# Antibody Fv variants against major sperm protein

The target was major sperm protein 10/36/56/76 from Rhabditida.

Target sequence: MAQSVPPGDIQTQPNAKIVFNAPYDDKHTYHIKVINSSARRIGYGIKTTNMKRLGVDPPCGVLDPKEAVLLAVSCDAFAFGQEDTNNDRITVEWTNTPDGAAKQFRREWFQGDGMVRRKNLPIEYNP

Starting Fv, numbered sequentially along each chain: VH: QVQLQESGPGLVKPSETLSLTCTVSGFSISDDEWHWVRQAPGKGLEWLGVIDDDGFENYNTPFTSRLTISVDTSKNQFSLKLSSVTAADTAVYYCARLDPFDDLHWGQGTLVTVSS VL: EIVLTQSPDFQSVTPKEKVTITCRASQSVDNELHWYQQKPDQSPKLLIKHASTLESGIPSRFSGSGSGTDFTLTINSLEAEDAATYYCQQSEFNPYTFGQGTKLEIK

Modelled complex:
Amino acid sequence: MAQSVPPGDIQTQPNAKIVFNAPYDDKHTYHIKVINSSARRIGYGIKTTNMKRLGVDPPCGVLDPKEAVLLAVSCDAFAFGQEDTNNDRITVEWTNTPDGAAKQFRREWFQGDGMVRRKNLPIEYNP
Amino acid sequence: QVQLQESGPGLVKPSETLSLTCTVSGFSISDDEWHWVRQAPGKGLEWLGVIDDDGFENYNTPFTSRLTISVDTSKNQFSLKLSSVTAADTAVYYCARLDPFDDLHWGQGTLVTVSS
Amino acid sequence: EIVLTQSPDFQSVTPKEKVTITCRASQSVDNELHWYQQKPDQSPKLLIKHASTLESGIPSRFSGSGSGTDFTLTINSLEAEDAATYYCQQSEFNPYTFGQGTKLEIK
Repeated sequence: MAQSVPPGDIQTQPNAKIVFNAPYDDKHTYHIKVINSSARRIGYGIKTTNMKRLGVDPPCGVLDPKEAVLLAVSCDAFAFGQEDTNNDRITVEWTNTPDGAAKQFRREWFQGDGMVRRKNLPIEYNP
Repeated sequence: QVQLQESGPGLVKPSETLSLTCTVSGFSISDDEWHWVRQAPGKGLEWLGVIDDDGFENYNTPFTSRLTISVDTSKNQFSLKLSSVTAADTAVYYCARLDPFDDLHWGQGTLVTVSS
Repeated sequence: EIVLTQSPDFQSVTPKEKVTITCRASQSVDNELHWYQQKPDQSPKLLIKHASTLESGIPSRFSGSGSGTDFTLTINSLEAEDAATYYCQQSEFNPYTFGQGTKLEIK
């Protein structure tokens, strides 16, 4: 029943995009805050466009209403200017957890007919 | 350029399973999201479901009990199985890739007719 | 599910006129609303993505606007080749959904 209700909104800090700054000769980690601004407990998962270079920790979790998590977004060293980075992004996907479920992420919440909501955070690389 | 080609039987009997395969060329299937959409004759577009590179699947609500989408990375293919079909499942079936720009790249479509 | 309601369902139009098609979402889809054109016996073709971004190769007479729940596709000077069915589609929520379509015909 909870998964038949559309998931409410989340808030992210930064809200619109992630910005990495040069130089890109070493691994960098930036933090993104994700806040469950909805009235229901959510399960969330994170996708990236380049799993070889971009990492997110934790990659998934559960947030009660008003709860927040810091995501460590890492970028390995790379040859800036030689790779196509124009489409790099992090995607936050989330869904309502079933009523009575334990507060432990379950991949099955995202499968089947449950509504999953998405927010893209494009990644910008400053020269 | 990414190319998508639907294949499978054009005629399926009622109560049987409709099975289609989308063969992907020019791109590795392990990197994006792969969708199925259908369109009944003279009707609008109906999204069926998606599978991504992690095996995450999501299905449109009317199809959750009958629809399975799967990936075969060794053949660079993804497939659709729709069980217990009726005449209402007669449609053109499209496979599609969601690219990093959020564009759906559509196959040419294949008509499947459900008839005794 | 997120219902997308297009208006009108059908419109008969004269060449060179301005055409406006609307799409209303049952709840906010932010800017994750896309417009497709479909001609008979063809696959859908993306025109506008993210509410207002014109897809490469699409004539500038097409434009999109809106955010949240109310979206508009505009054809500023209709050409005969624009006779087609137009669909909005949202990608904010899985499952993705399409509007019911708007058929444009030339008078």

All structures and binding outcomes described here were computational predictions, and none was measured.

## Variant 1

The starting Fv, the initial template, was changed from E to M at position 92 of VL (CDR-L3). VL E92 had packed against and formed a salt bridge with target R117, while its backbone hydrogen-bonded to that of target R118. The variant scored below the template. It could not be placed reliably on the target, plausibly because methionine offered arginine no complementary charge.

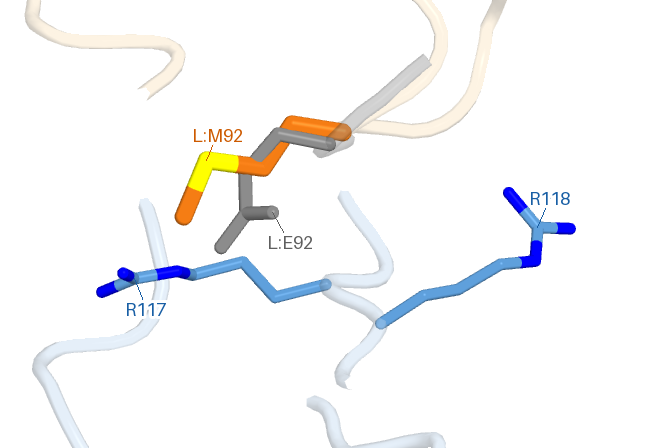
E (gray) to M (orange) at VL position 92, with target R117 and R118 in blue. In every panel, a dashed line is a polar contact in that particular model; the discussion ignores those that don't recur across predictions.

## Variant 2

The substitution was N to I at position 58 of VH (CDR-H2), where asparagine had hydrogen-bonded to the backbone of target G114. This was predicted to boost binding, and the variant became the template. VH I58 packed against target V116, while VH Y59 lost its backbone hydrogen bond and packing with target G112, and VH T64 lost contact with target D113. The new hydrophobic contact may have outweighed these losses.

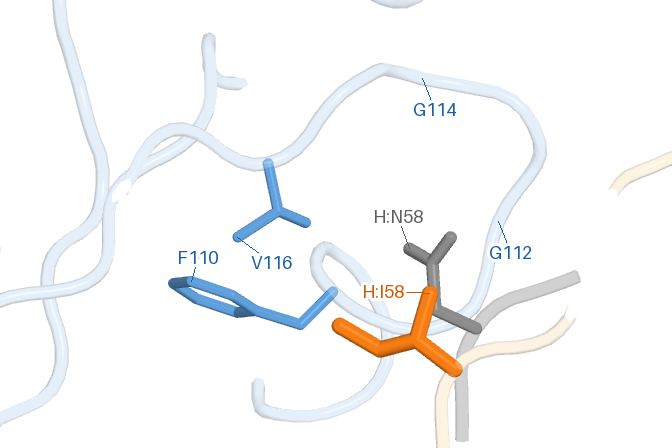
N to I at VH position 58, with target F110, G112, G114 and V116.

## Variant 3

CDR-L3 was changed from Y to E at position 96 of VL. The tyrosine had both hydrogen-bonded to and lain against target R118. The variant scored below the template and had no dependable bound model. Although glutamate can pair with arginine, its charge apparently could not replace the packing of an aromatic ring.

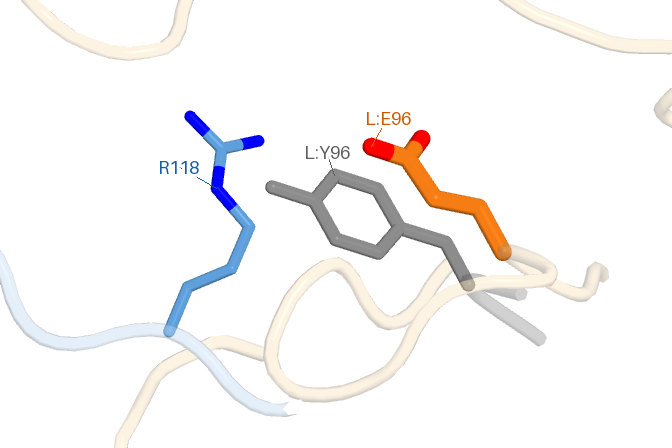
Y to E at VL position 96, with target R118.

## Variant 4

E to M at position 92 of VL was tested again, now alongside VH I58. The glutamate still contacted target R117 and R118 as before, and also lay near the like-charged target D9. This variant scored far below the template, and its placement was uncertain. Losing the salt bridge probably cost more than was gained by relieving any repulsion.

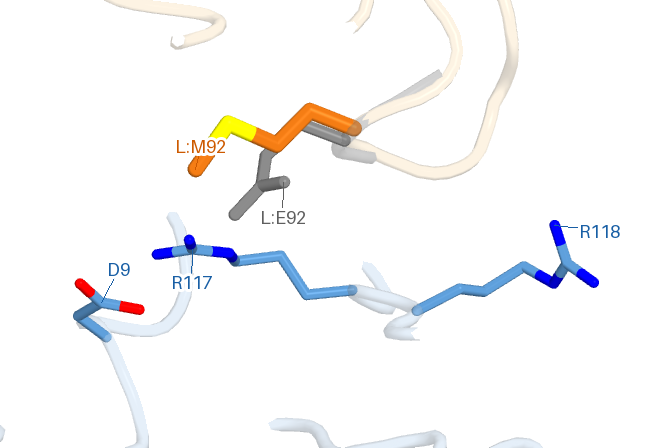
E to M at VL position 92, with target D9, R117 and R118.

## Variant 5

This variant carried F to Y at position 93 of VL (CDR-L3), where the phenyl ring had rested against target P7, M115 and R117. The substitution was predicted to diminish binding sharply. No reliable complex emerged, but the added hydroxyl may have been too bulky or too polar for this site.

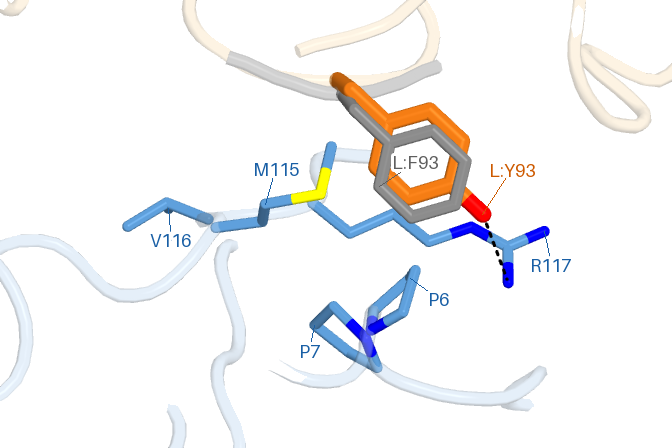
F to Y at VL position 93, with target P6, P7, M115, V116 and R117.

## Variant 6

CDR-H2 was changed from D to K at position 52 of VH, replacing an aspartate that lay against target K47. The variant scored below the template. Its binding mode was unresolved, although repulsion between the two lysines was a likely cause.

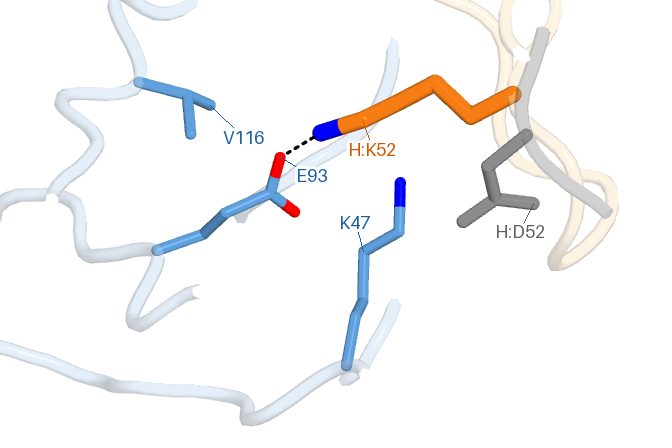
D to K at VH position 52, with target K47, E93 and V116.

## Variant 7

The substitution was D to I at position 30 of VL (CDR-L1), where the aspartate had sat near another acid, target D9. The variant scored far below the template and could not be positioned with certainty. That contact did not explain the result, since removing a like charge might have been expected to help.

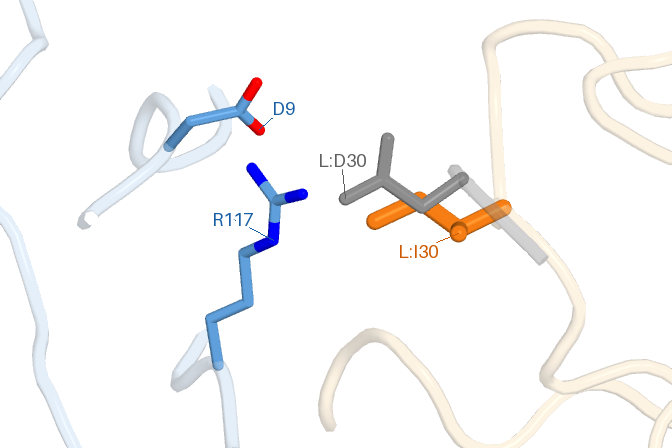
D to I at VL position 30, with target D9 and R117.

## Variant 8

A change from F to S at position 93 of VL replaced the ring contacting target P7, M115 and R117. It was predicted to diminish binding greatly, and no trustworthy bound structure was obtained. Serine was probably too small and polar to cover this patch.

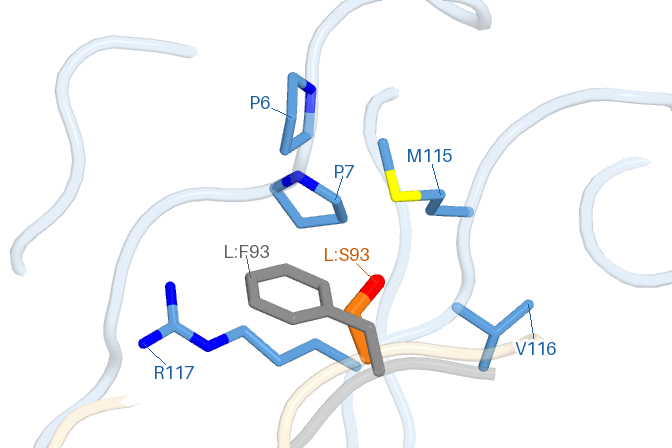
F to S at VL position 93, superimposed on the template's pose, with target P6, P7, M115, V116 and R117.

## Variant 9

CDR-H3 was changed from D to E at position 102 of VH. The aspartate had formed a salt bridge with target R118 and a hydrogen bond with target N120. The variant scored far below the template, with no well-defined placement. Because charge was conserved, the extra methylene may have misaligned the carboxylate with its partners.

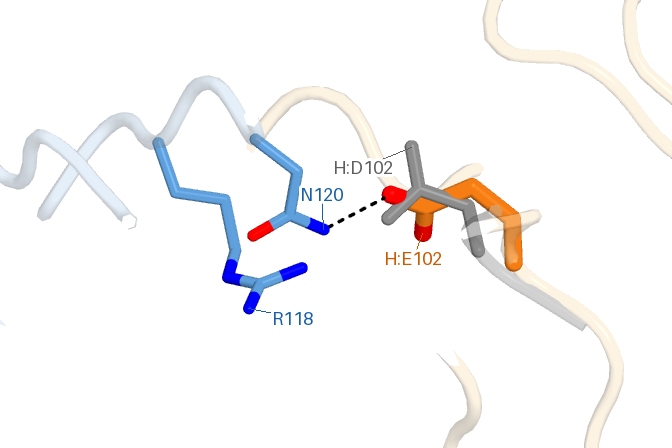
D to E at VH position 102, with target R118 and N120.

## Variant 10

This variant carried E to W at position 92 of VL. The glutamate, near target D9, had paired with target R117 and bonded to the backbone of target R118. Tryptophan was predicted to diminish binding substantially, and its contacts remained uncertain. A large neutral ring seemed a poor replacement for the salt bridge.

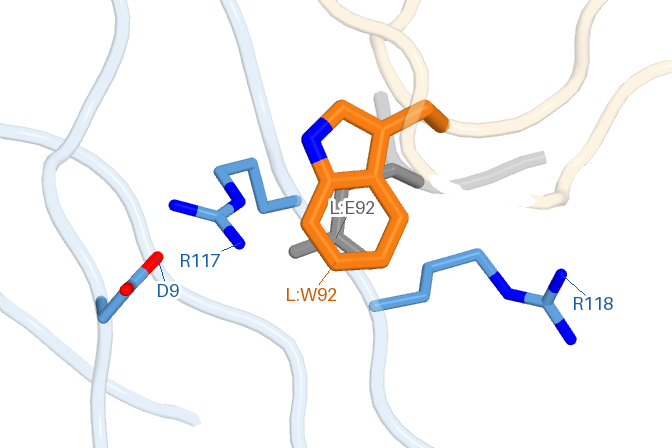
E to W at VL position 92, with target D9, R117 and R118.

## Variant 11

The substitution was F to T at position 93 of VL, where phenylalanine had touched target P7, M115 and R117. The variant scored far below the template and yielded no reliable complex. Like serine, threonine presumably lacked the reach and broad nonpolar face of the ring.

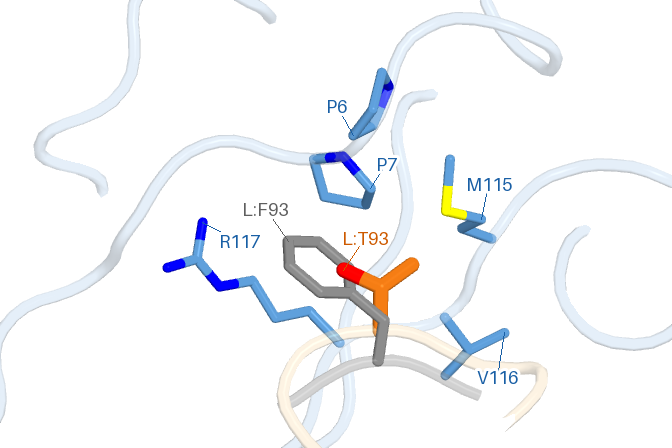
F to T at VL position 93, superimposed on the template's pose, with target P6, P7, M115, V116 and R117.

## Variant 12

CDR-H1 was changed from D to Y at position 31 of VH. The aspartate had only grazed target T49, N50 and R89. The variant scored below the template, and its orientation was uncertain. Such marginal contacts offered little explanation, although the negative charge may have suited this basic surface.

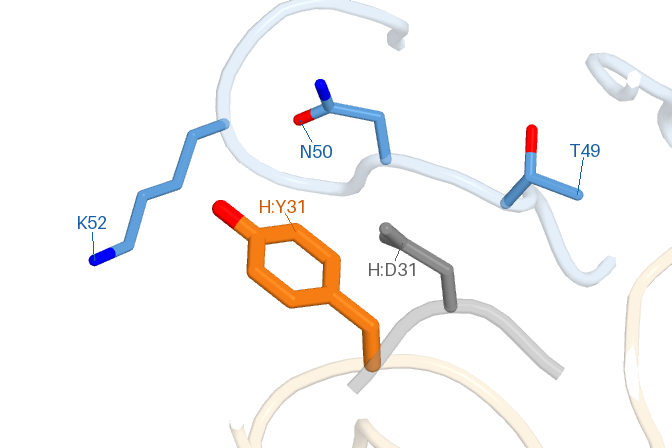
D to Y at VH position 31, with target T49, N50 and K52.

## Variant 13

A change from E to D at position 92 of VL replaced the residue that paired with target R117, bonded to the backbone of target R118 and neighbored target D9. It was predicted to diminish binding strongly. No dependable bound model resulted, but the shorter acid may have been unable to reproduce the packing and salt-bridge geometry of glutamate.

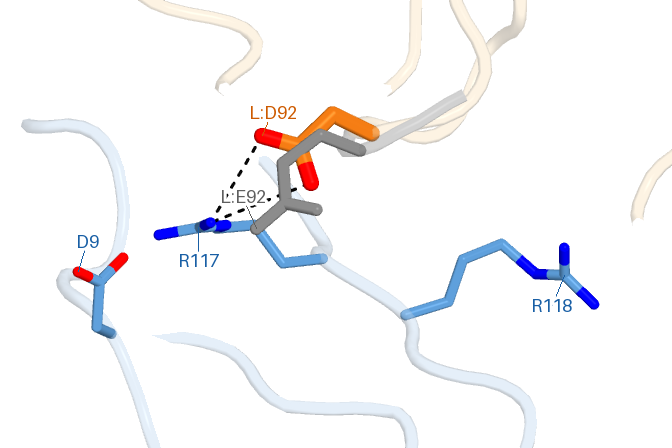
E to D at VL position 92, with target D9, R117 and R118.

## Variant 14

The substitution was Y to F at position 96 of VL, where tyrosine had packed against and hydrogen-bonded to target R118. The variant scored above the template and replaced it, carrying VH I58 forward. VL F96 kept the packing without the hydrogen bond. Together with the glutamate result at this position, this suggested that the ring mattered and the hydroxyl was dispensable.

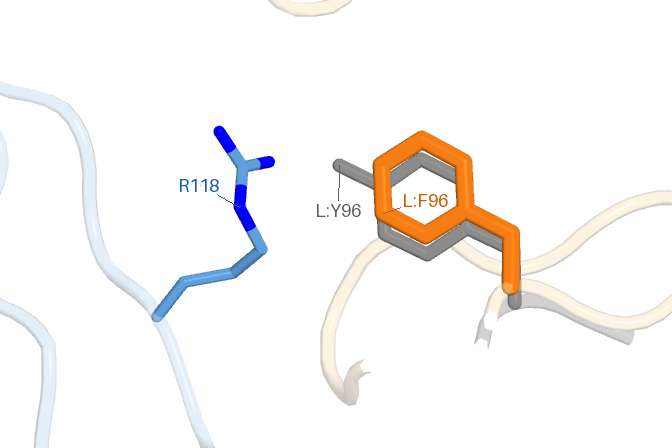
Y to F at VL position 96, with target R118.

## Variant 15

This variant carried N to Y at position 94 of VL (CDR-L3), where asparagine had shared a backbone-to-backbone hydrogen bond with target V116. The substitution was predicted to boost binding greatly and was added to the template. VL Y94 preserved that bond and also packed against target V116 and R118. Its ring probably buried surface that asparagine had left uncovered.

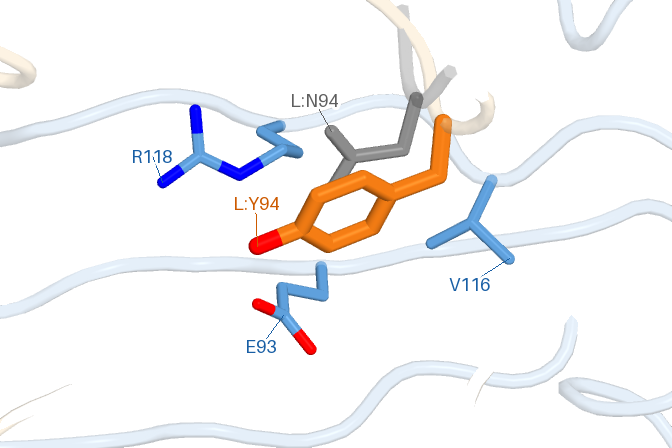
N to Y at VL position 94, with target E93, V116 and R118.

## Variant 16

F to S at position 93 of VL was tested on the updated template, in which the ring contacted target P6, P7, M115 and R117. The variant scored far below the template. VL S93 still touched target M115 and R117 but reached neither proline. VL E92 no longer packed against target R117, and VL D30 lost both its proximity to target D9 and the salt bridge it made with target R117 in this template. The ring thus appeared to support neighboring contacts as well as its own.

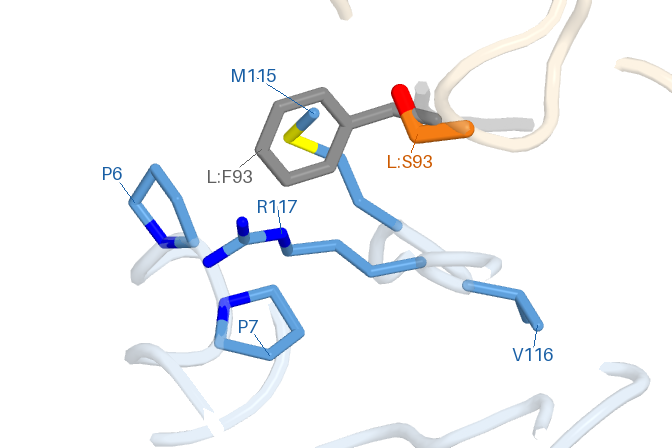
F to S at VL position 93, with target P6, P7, M115, V116 and R117.

## Final design and target preferences

Variant 15 was the best overall, combining N to I at position 58 of VH with N to Y at position 94 and Y to F at position 96 of VL. It scored far above the starting Fv, and its interface was predicted with confidence.

Final sequences: VH: QVQLQESGPGLVKPSETLSLTCTVSGFSISDDEWHWVRQAPGKGLEWLGVIDDDGFEIYNTPFTSRLTISVDTSKNQFSLKLSSVTAADTAVYYCARLDPFDDLHWGQGTLVTVSS VL: EIVLTQSPDFQSVTPKEKVTITCRASQSVDNELHWYQQKPDQSPKLLIKHASTLESGIPSRFSGSGSGTDFTLTINSLEAEDAATYYCQQSEFYPFTFGQGTKLEIK

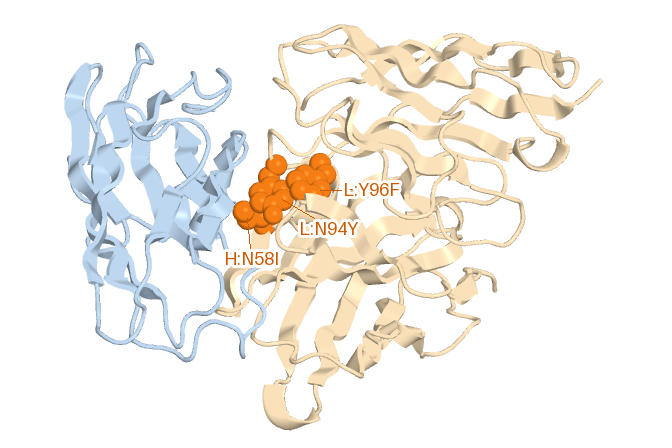
The final complex, with the target in pale blue, the Fv in pale orange and side chains differing from the start as orange spheres.

The predictions favored a CDR-L3 that paired its backbone with target V116 and R118 and covered the surrounding surface with aromatic rings. Phenylalanine was preferred at VL 93, against target P6, P7, M115 and R117. Tyrosine was preferred at VL 94, against target V116 and R118, and phenylalanine at VL 96, against target R118. Isoleucine was favored over asparagine at VH 58, although its contact with target V116 was not evident in the final model.

Acidic side chains complemented the target's basic residues: VL E92 and VL D30 paired with target R117, VH D102 with target R118, and VH D52 with target K47. Contacts at positions never varied included VH E33 with target K47, VH F56 with target R107, F110 and Q111, and VH P100 with target N87 and R89.

The predictions disfavored neutralizing or reversing the tested acids, even the peripheral VH D31, and exchanging glutamate and aspartate at VL 92 or VH 102. They also disfavored glutamate at VL 96, and either small polar residues or tyrosine at VL 93.